# Fitting a minibinder to a Spo0A homolog

The starting design is a 76-residue minibinder that lays two helices against the Stage 0 sporulation protein A homolog from Heliorestis. All structures and outcomes here come from computation, not experiment.

Target: MTSAERKENKQAILLAEDSSVQQLVIVRQLKKLGYTNLTTVSNGQEAMAMVKAYEYALILMDCEMPILDGFEATLLIRDYEFKLGRHTPIIAVSGHSFDNNAQRYLEKGMDDCLIKPIKIEELKILLEKYLS

Starting design: NNPERREELEKIVKLLAEAADRFLKDPPDRKSPRSQGRARILARAMRRRLELADEISPESVEILRKYYPIFKKILQ

A model of the two together, with the target as the first chain:
């Protein structure tokens, strides 16, 4: 990692979020943290299609999306990746305190979770944990 | 009825059927919390699409009605 005033990280992150406003907020936070290789999709079916087309370093998966929600998408991604011997980090993004129990996310195939509104400090720590 | 929405729903039903079939072919771990979690997600996903039966093909409804009761039994 080069020592620059702002360090770029080109690891590919997929953001699945149905709200265009929330997409822009999270994208801005990621860019402030130096992540510049960002792909956004608006539902779980699009997320699944992108995972089949490209190998991402990490996925931020909103739990509540239309058409195919984040838990359904995660299940389908895990089934797909299992045959490839691949396990892409999937981070749940949730708006509710029901998500106090990270063990329940692991049982649904997620690797970790973030509670909305996302604090940039928490996002930084989590991304460093999975993208180191 | 939106043809683009119908096409998306049909693709989801196909994906769900494939995932359900794979789950049933790998039965030795059905009692584990991970397997129960997977089954719960699949059952809920299939139920949600059965609630939209008028928006998808009769063939897709038939597929969902084949798998959904099996998963309800697994979860009881």
């Amino acid at each position: 990692m080069t020592s620059a005033e702002r360090k770029e990280n080109k690891q590919a992150i997929l953001l699945a979020e149905d709200s265009s406003v929330q997409q822009l907020v999270i994208v801005r936070q990621l860019k402030k943290l130096g992540y510049t290789n960002l792909t956004t999709v608006s539902n779980g079916q699009e997320a699944m299609a992108m995972v089949k087309a490209y190998e991402y370093a990490l996925i931020l998966m909103d739990c509540e999306m239309p058409i195919l929600d984040g838990f359904e998408a995660t299940l389908l991604i895990r089934d797909y990746e299992f045959k490839l011997g691949r396990h892409t980090p999937i981070i749940a993004v949730s708006g509710h305190s029901f998500d106090n129990n990270a063990q329940r996310y692991l049982e649904k195939g997620m690797d970790d979770c973030l509670i909305k509104p996302i604090k940039i400090e928490e996002l930084k720590i989590l991304l460093e944990k999975y993208l180191s | 009825n939106n043809p683009e929405r119908r096409e998306e729903l049909e693709k989801i039903v196909k994906l769900l059927a494939e995932a359900a079939d794979r789950f049933l072919k790998d039965p030795p771990d059905r009692k584990s919390p991970r397997s129960q979690g997977r089954a719960r997600i699949l059952a809920r996903a299939m139920r949600r699409r059965l609630e939209l039966a008028d928006e998808i093909s009769p063939e897709s409804v038939e597929i969902l009605r084949k798998y959904y009761p099996i998963f309800k039994k697994i979860l009881q």

On the binder's first helix, Ile12 rests against target Ile67 and Leu68, and Leu15 against target Leu76. On the second, Ile41 and Leu42 meet target Leu75, while arginines pair with target Asp69, Glu72 and Asp79. Each step makes substitutions in the best binder so far, the incumbent.

## Along both helices

Problem 1: Glu8, on the first helix, grazes target Gln45 and Ile67. What does changing glutamate 8 to aspartate do?

Solution: It scores about level and is not kept. The shorter acid settles against target Gln45 with no evident benefit.

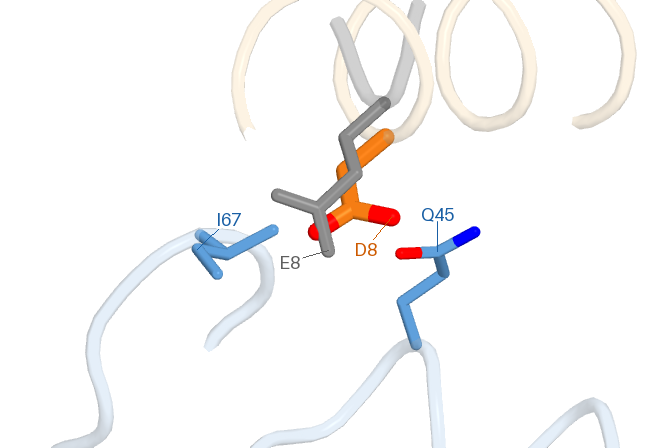
Glutamate 8 (old side chain, gray) to aspartate (new, orange), beside target Gln45 and Ile67 (blue). Dashes in these pictures mark polar contacts in a single prediction; the text goes by what most predictions agree on, which may be fewer bonds.

Problem 2: Arg22 forms a salt bridge with target Asp79, and Ala45 sits against target Glu72. What if glutamate 8 to aspartate joins arginine 22 to tyrosine and alanine 45 to arginine?

Solution: The variant scores far below the incumbent, and its placement becomes uncertain. Arginine may not fit where alanine sat, though no single substitution can be blamed.

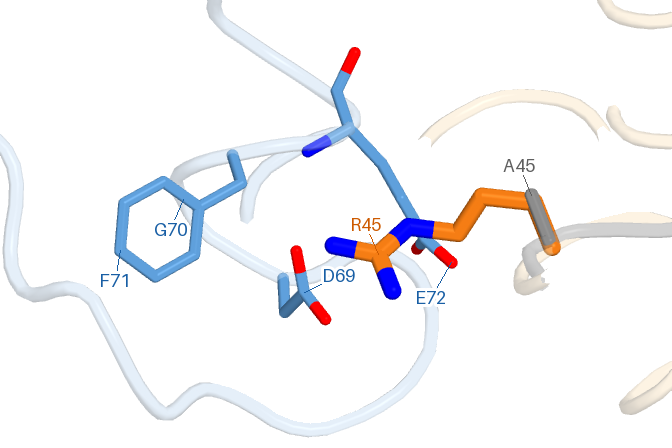
Alanine 45 to arginine, overlaid on the earlier pose near target Asp69, Phe71 and Glu72.

## The second helix and the acidic patch

Problem 3: How does alanine 45 to leucine fare alone, at that same contact with target Glu72?

Solution: It comes out far behind in the prediction, with no reliable binding mode. The helix probably lies too close to the target here for a bulky side chain.

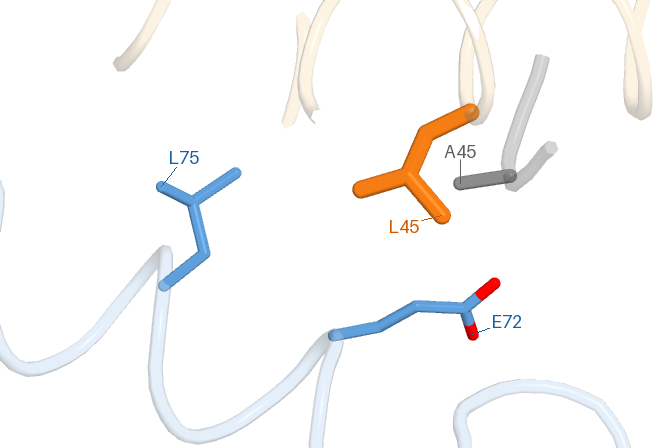
Alanine 45 to leucine, with target Glu72 and Leu75.

Problem 4: Arg44 pairs with target Asp69, Arg49 with target Glu72, and Arg48 with both. What follows from arginine 44 to tryptophan, arginine 48 to isoleucine and arginine 49 to methionine?

Solution: The design scores far below the incumbent and cannot be placed with confidence. Hydrophobic side chains form no salt bridges, so the target's acids likely go unpartnered.

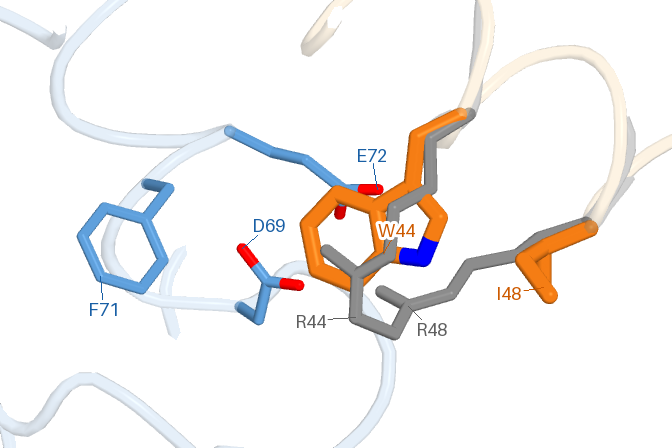
Arginine 44 to tryptophan and arginine 48 to isoleucine, overlaid on the earlier pose near target Asp69, Phe71 and Glu72.

Problem 5: Pro33 skims target Glu107, while Ala45 and Arg49 meet target Glu72. What about proline 33 to histidine, alanine 45 to asparagine and arginine 49 to isoleucine?

Solution: Together they come out far behind, leaving no dependable pose. Crowding at position 45 and a missing salt bridge are both plausible causes.

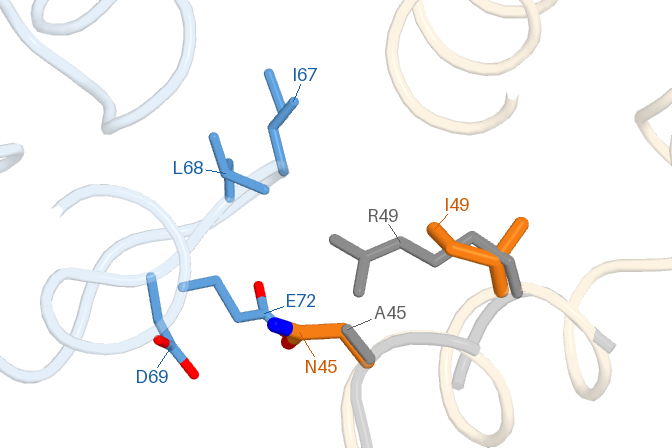
Alanine 45 to asparagine and arginine 49 to isoleucine, overlaid on the earlier pose near target Ile67, Asp69 and Glu72.

## Around target Leu68 and Leu76

Problem 6: Leu16, on the first helix, has no steady contact with the target. What does leucine 16 to phenylalanine change?

Solution: It scores above the starting design and becomes the incumbent. The ring reaches target Leu68, Glu72 and Leu76, probably covering nonpolar surface that leucine misses. Elsewhere, Arg40 gains a salt bridge to target Glu107, and Arg38 leaves target Leu75.

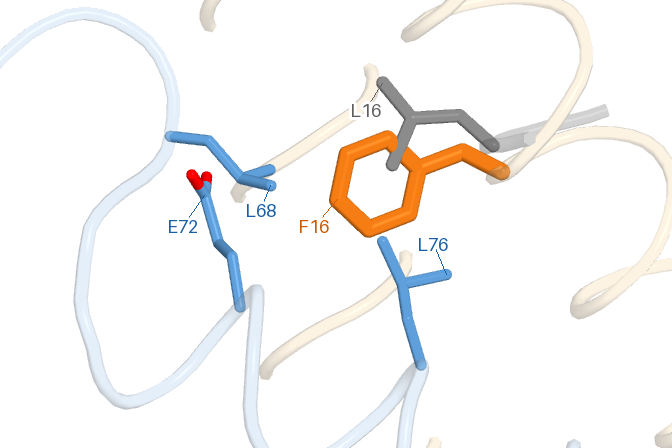
Leucine 16 to phenylalanine, with target Leu68, Glu72 and Leu76.

Problem 7: Arg49 hydrogen-bonds to the backbone of target Ile67 besides pairing with target Glu72. How does arginine 49 to tyrosine compare?

Solution: The prediction puts it far behind, with its position unresolved. A neutral, rigid ring presumably cannot serve both partners as arginine does.

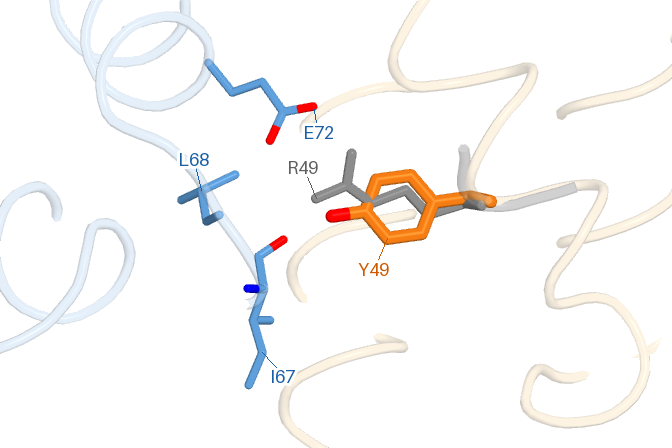
Arginine 49 to tyrosine, overlaid on the earlier pose near target Ile67, Leu68 and Glu72.

Problem 8: Leu15 touches target Leu76, Arg22 now lies against target Asp79, Phe82 and Lys83, and Ala45 meets target Glu72. What comes of leucine 15 to tryptophan, arginine 22 to asparagine and alanine 45 to glycine?

Solution: The trio comes out ahead and is carried forward. Trp15 spans target Gln45, Met48 and Leu76, and Gly45 only brushes target Glu72. Asn22 hydrogen-bonds to target Asp79, and Glu8 to target Gln45. Broader packing may help, as may removing a positive charge beside target Lys83.

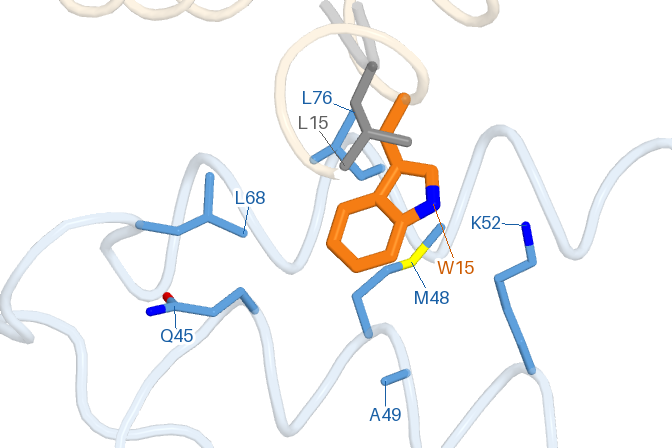
Leucine 15 to tryptophan, with target Gln45, Met48, Lys52 and Leu76.

Problem 9: With Trp15 covering target Gln45, Met48 and Leu76, what happens on reverting only tryptophan 15 to leucine?

Solution: The reversal scores below the incumbent. Leucine holds target Met48 and Leu76 but misses target Gln45, which also loses its hydrogen bond with Glu8. Tryptophan therefore contributes in its own right, likely through its broad ring.

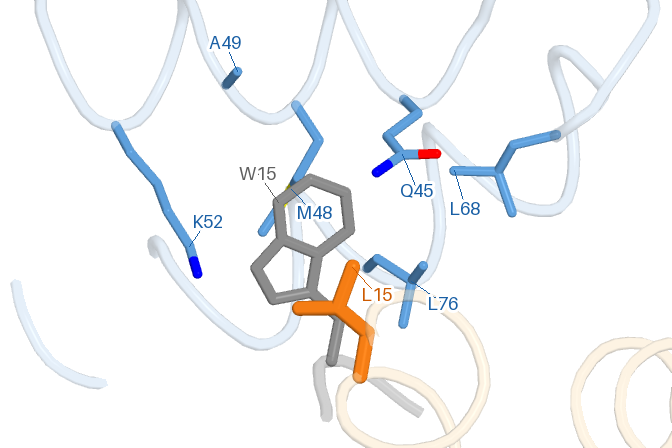
Tryptophan 15 to leucine, with target Gln45, Met48, Lys52 and Leu76.

Problem 10: Glu8 bonds to target Gln45, and Trp15 and Phe16 share target Leu76. Where do glutamate 8 to glutamine, tryptophan 15 to leucine and phenylalanine 16 to leucine leave the design?

Solution: It comes out behind. Gln8 lies against target Ile67, Leu15 keeps only target Leu76, and Leu16 loses steady contact. Reduced aromatic packing is the likely cost, in line with steps 6 and 9.

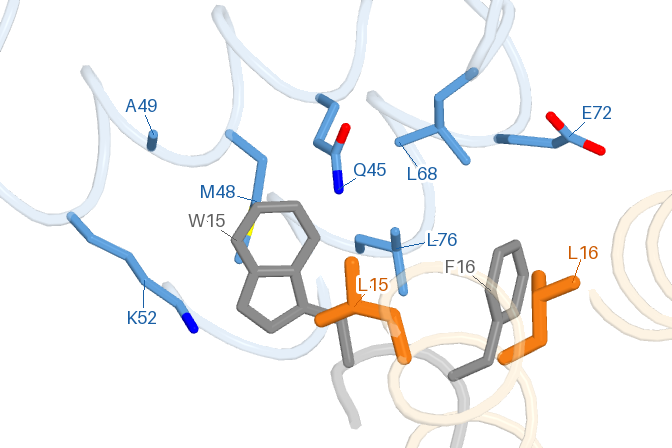
Tryptophan 15 and phenylalanine 16 each to leucine, with target Met48, Leu68, Glu72 and Leu76.

## The connecting loop and its flanks

Problem 11: Asp26 sits in the loop between the helices, with no lasting target contact. Does aspartate 26 to alanine matter?

Solution: The two designs are roughly tied, and the incumbent stays. Alanine makes no steady contact either, which probably explains the tie.

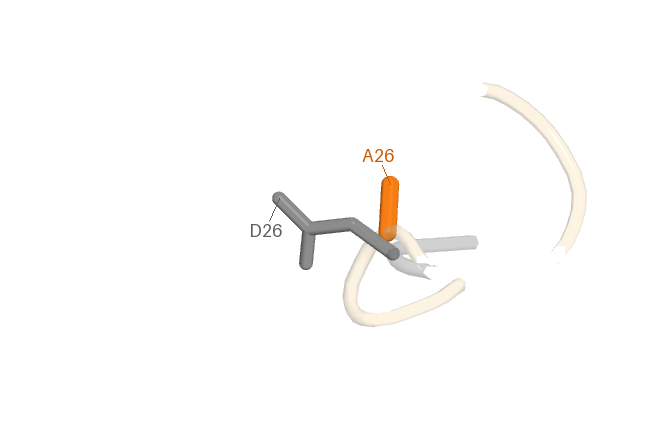
Aspartate 26 to alanine, with no target residue close enough to draw.

Problem 12: Pro3 and Gly37 lack steady target contacts, and Arg34 grazes target Leu106. What is the effect of proline 3 to alanine, arginine 34 to lysine and glycine 37 to alanine?

Solution: This variant scores above the incumbent and replaces it. Ala37 rests on target Glu107, Lys34 skims target Leu106 and Glu107, and Ala3 stays clear. Glu8 loses its hydrogen bond to target Gln45. Ala37 may add packing and steady the second helix, but its share is not isolated.

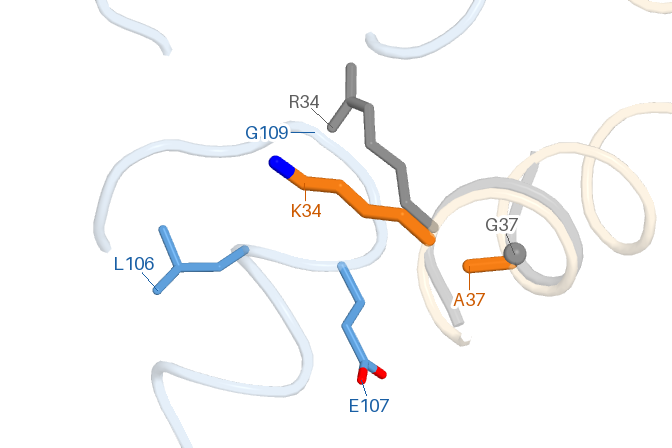
Arginine 34 to lysine and glycine 37 to alanine, with target Leu106 and Glu107.

Problem 13: Asn22 hydrogen-bonds to target Asp79. How does asparagine 22 to tyrosine fare?

Solution: It scores far below the incumbent. Tyrosine lies against target Asp79 and Phe82, but the hydrogen bond disappears and Ala19 loses touch with target Asp79. The ring's extra surface seems a poor trade for that close polar fit.

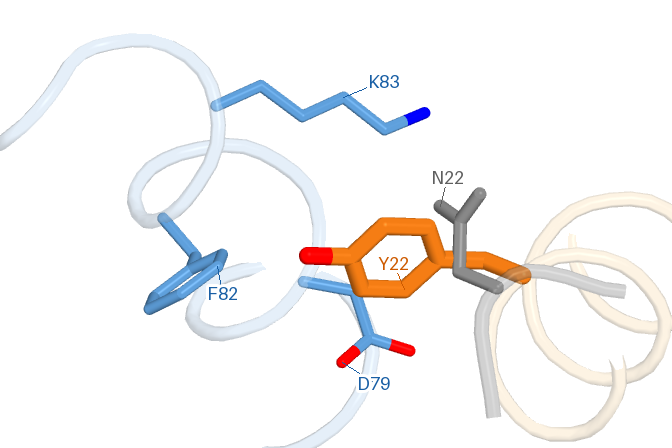
Asparagine 22 to tyrosine, with target Asp79, Phe82 and Lys83.

Problem 14: Glu18 brushes target Asp79, Asn22 bonds to it, and Ala37 meets target Glu107. What about glutamate 18 to aspartate, asparagine 22 to leucine and alanine 37 to isoleucine?

Solution: The combination comes out far behind. Asp18 has no steady contact, Leu22 touches target Asp79 without a hydrogen bond, and Ile37 reaches target Glu107 and Lys108. Pressing hydrophobic groups against charged residues may be the cost.

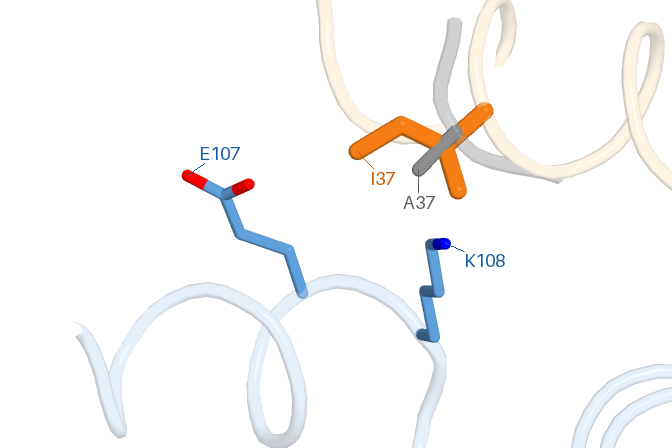
Alanine 37 to isoleucine, with target Glu107 and Lys108.

## Positive side chains on either helix

Problem 15: Arg48 forms salt bridges with target Asp69 and Glu72. What does arginine 48 to lysine do?

Solution: It scores about even and is not adopted. Lysine keeps both bridges, suggesting that charge matters more here than shape.

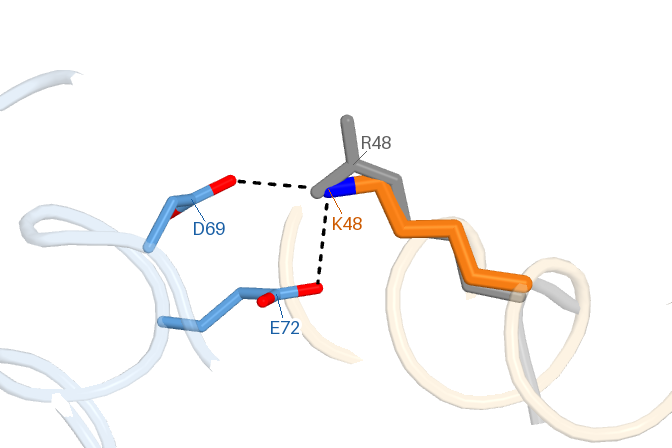
Arginine 48 to lysine, with target Asp69 and Glu72.

Problem 16: Lys11 lightly touches target Gln45. How does lysine 11 to glutamine compare?

Solution: The prediction hardly moves, so the incumbent stands. Gln11 has no steady contact, while Glu18 gains a salt bridge to target Lys83. Position 11 appears peripheral.

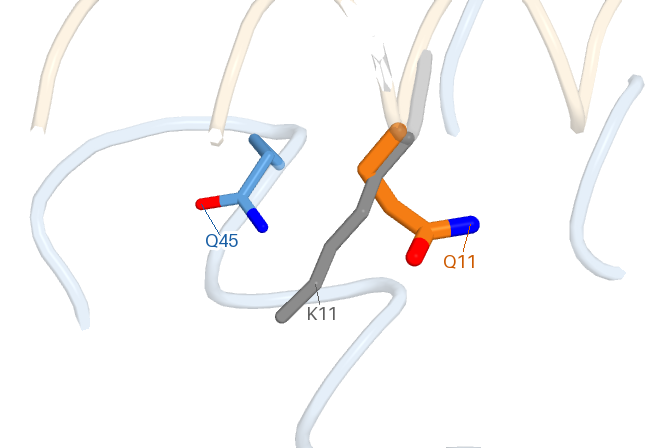
Lysine 11 to glutamine, with target Gln45.

## The whole interface

The best design comes from step 12 and scores far above the start, with a confidently predicted interface. It carries Ala3, Trp15, Phe16, Asn22, Lys34, Ala37 and Gly45.

Final design: NNAERREELEKIVKWFAEAADNFLKDPPDRKSPKSQARARILARGMRRRLELADEISPESVEILRKYYPIFKKILQ

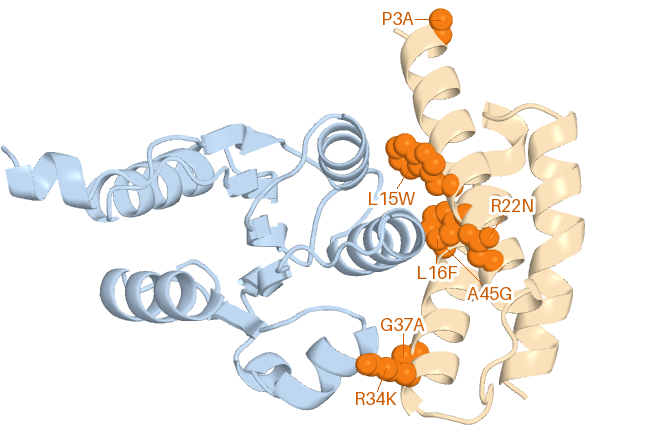
The final complex, with the target pale blue, the binder pale orange and side chains that differ from the start as orange spheres.

On the first helix, the predictions favor large aromatics at positions 15 and 16, which join Ile12 over the patch around target Met48, Leu68 and Leu76. Position 22 suits a polar partner for target Asp79, such as asparagine.

On the second helix, they favor positive charges at 44, 48 and 49 facing target Asp69 and Glu72, with lysine acceptable at 48. Position 45 suits glycine or alanine, and 37 accommodates alanine. Arg38, Ile41 and Leu42 cover target Leu75, though no step tests them. The changes to avoid are bulk at 45, tyrosine or probably leucine at 22, shrinking the aromatics to leucine, and uncharged replacements for the arginines over the acidic patch.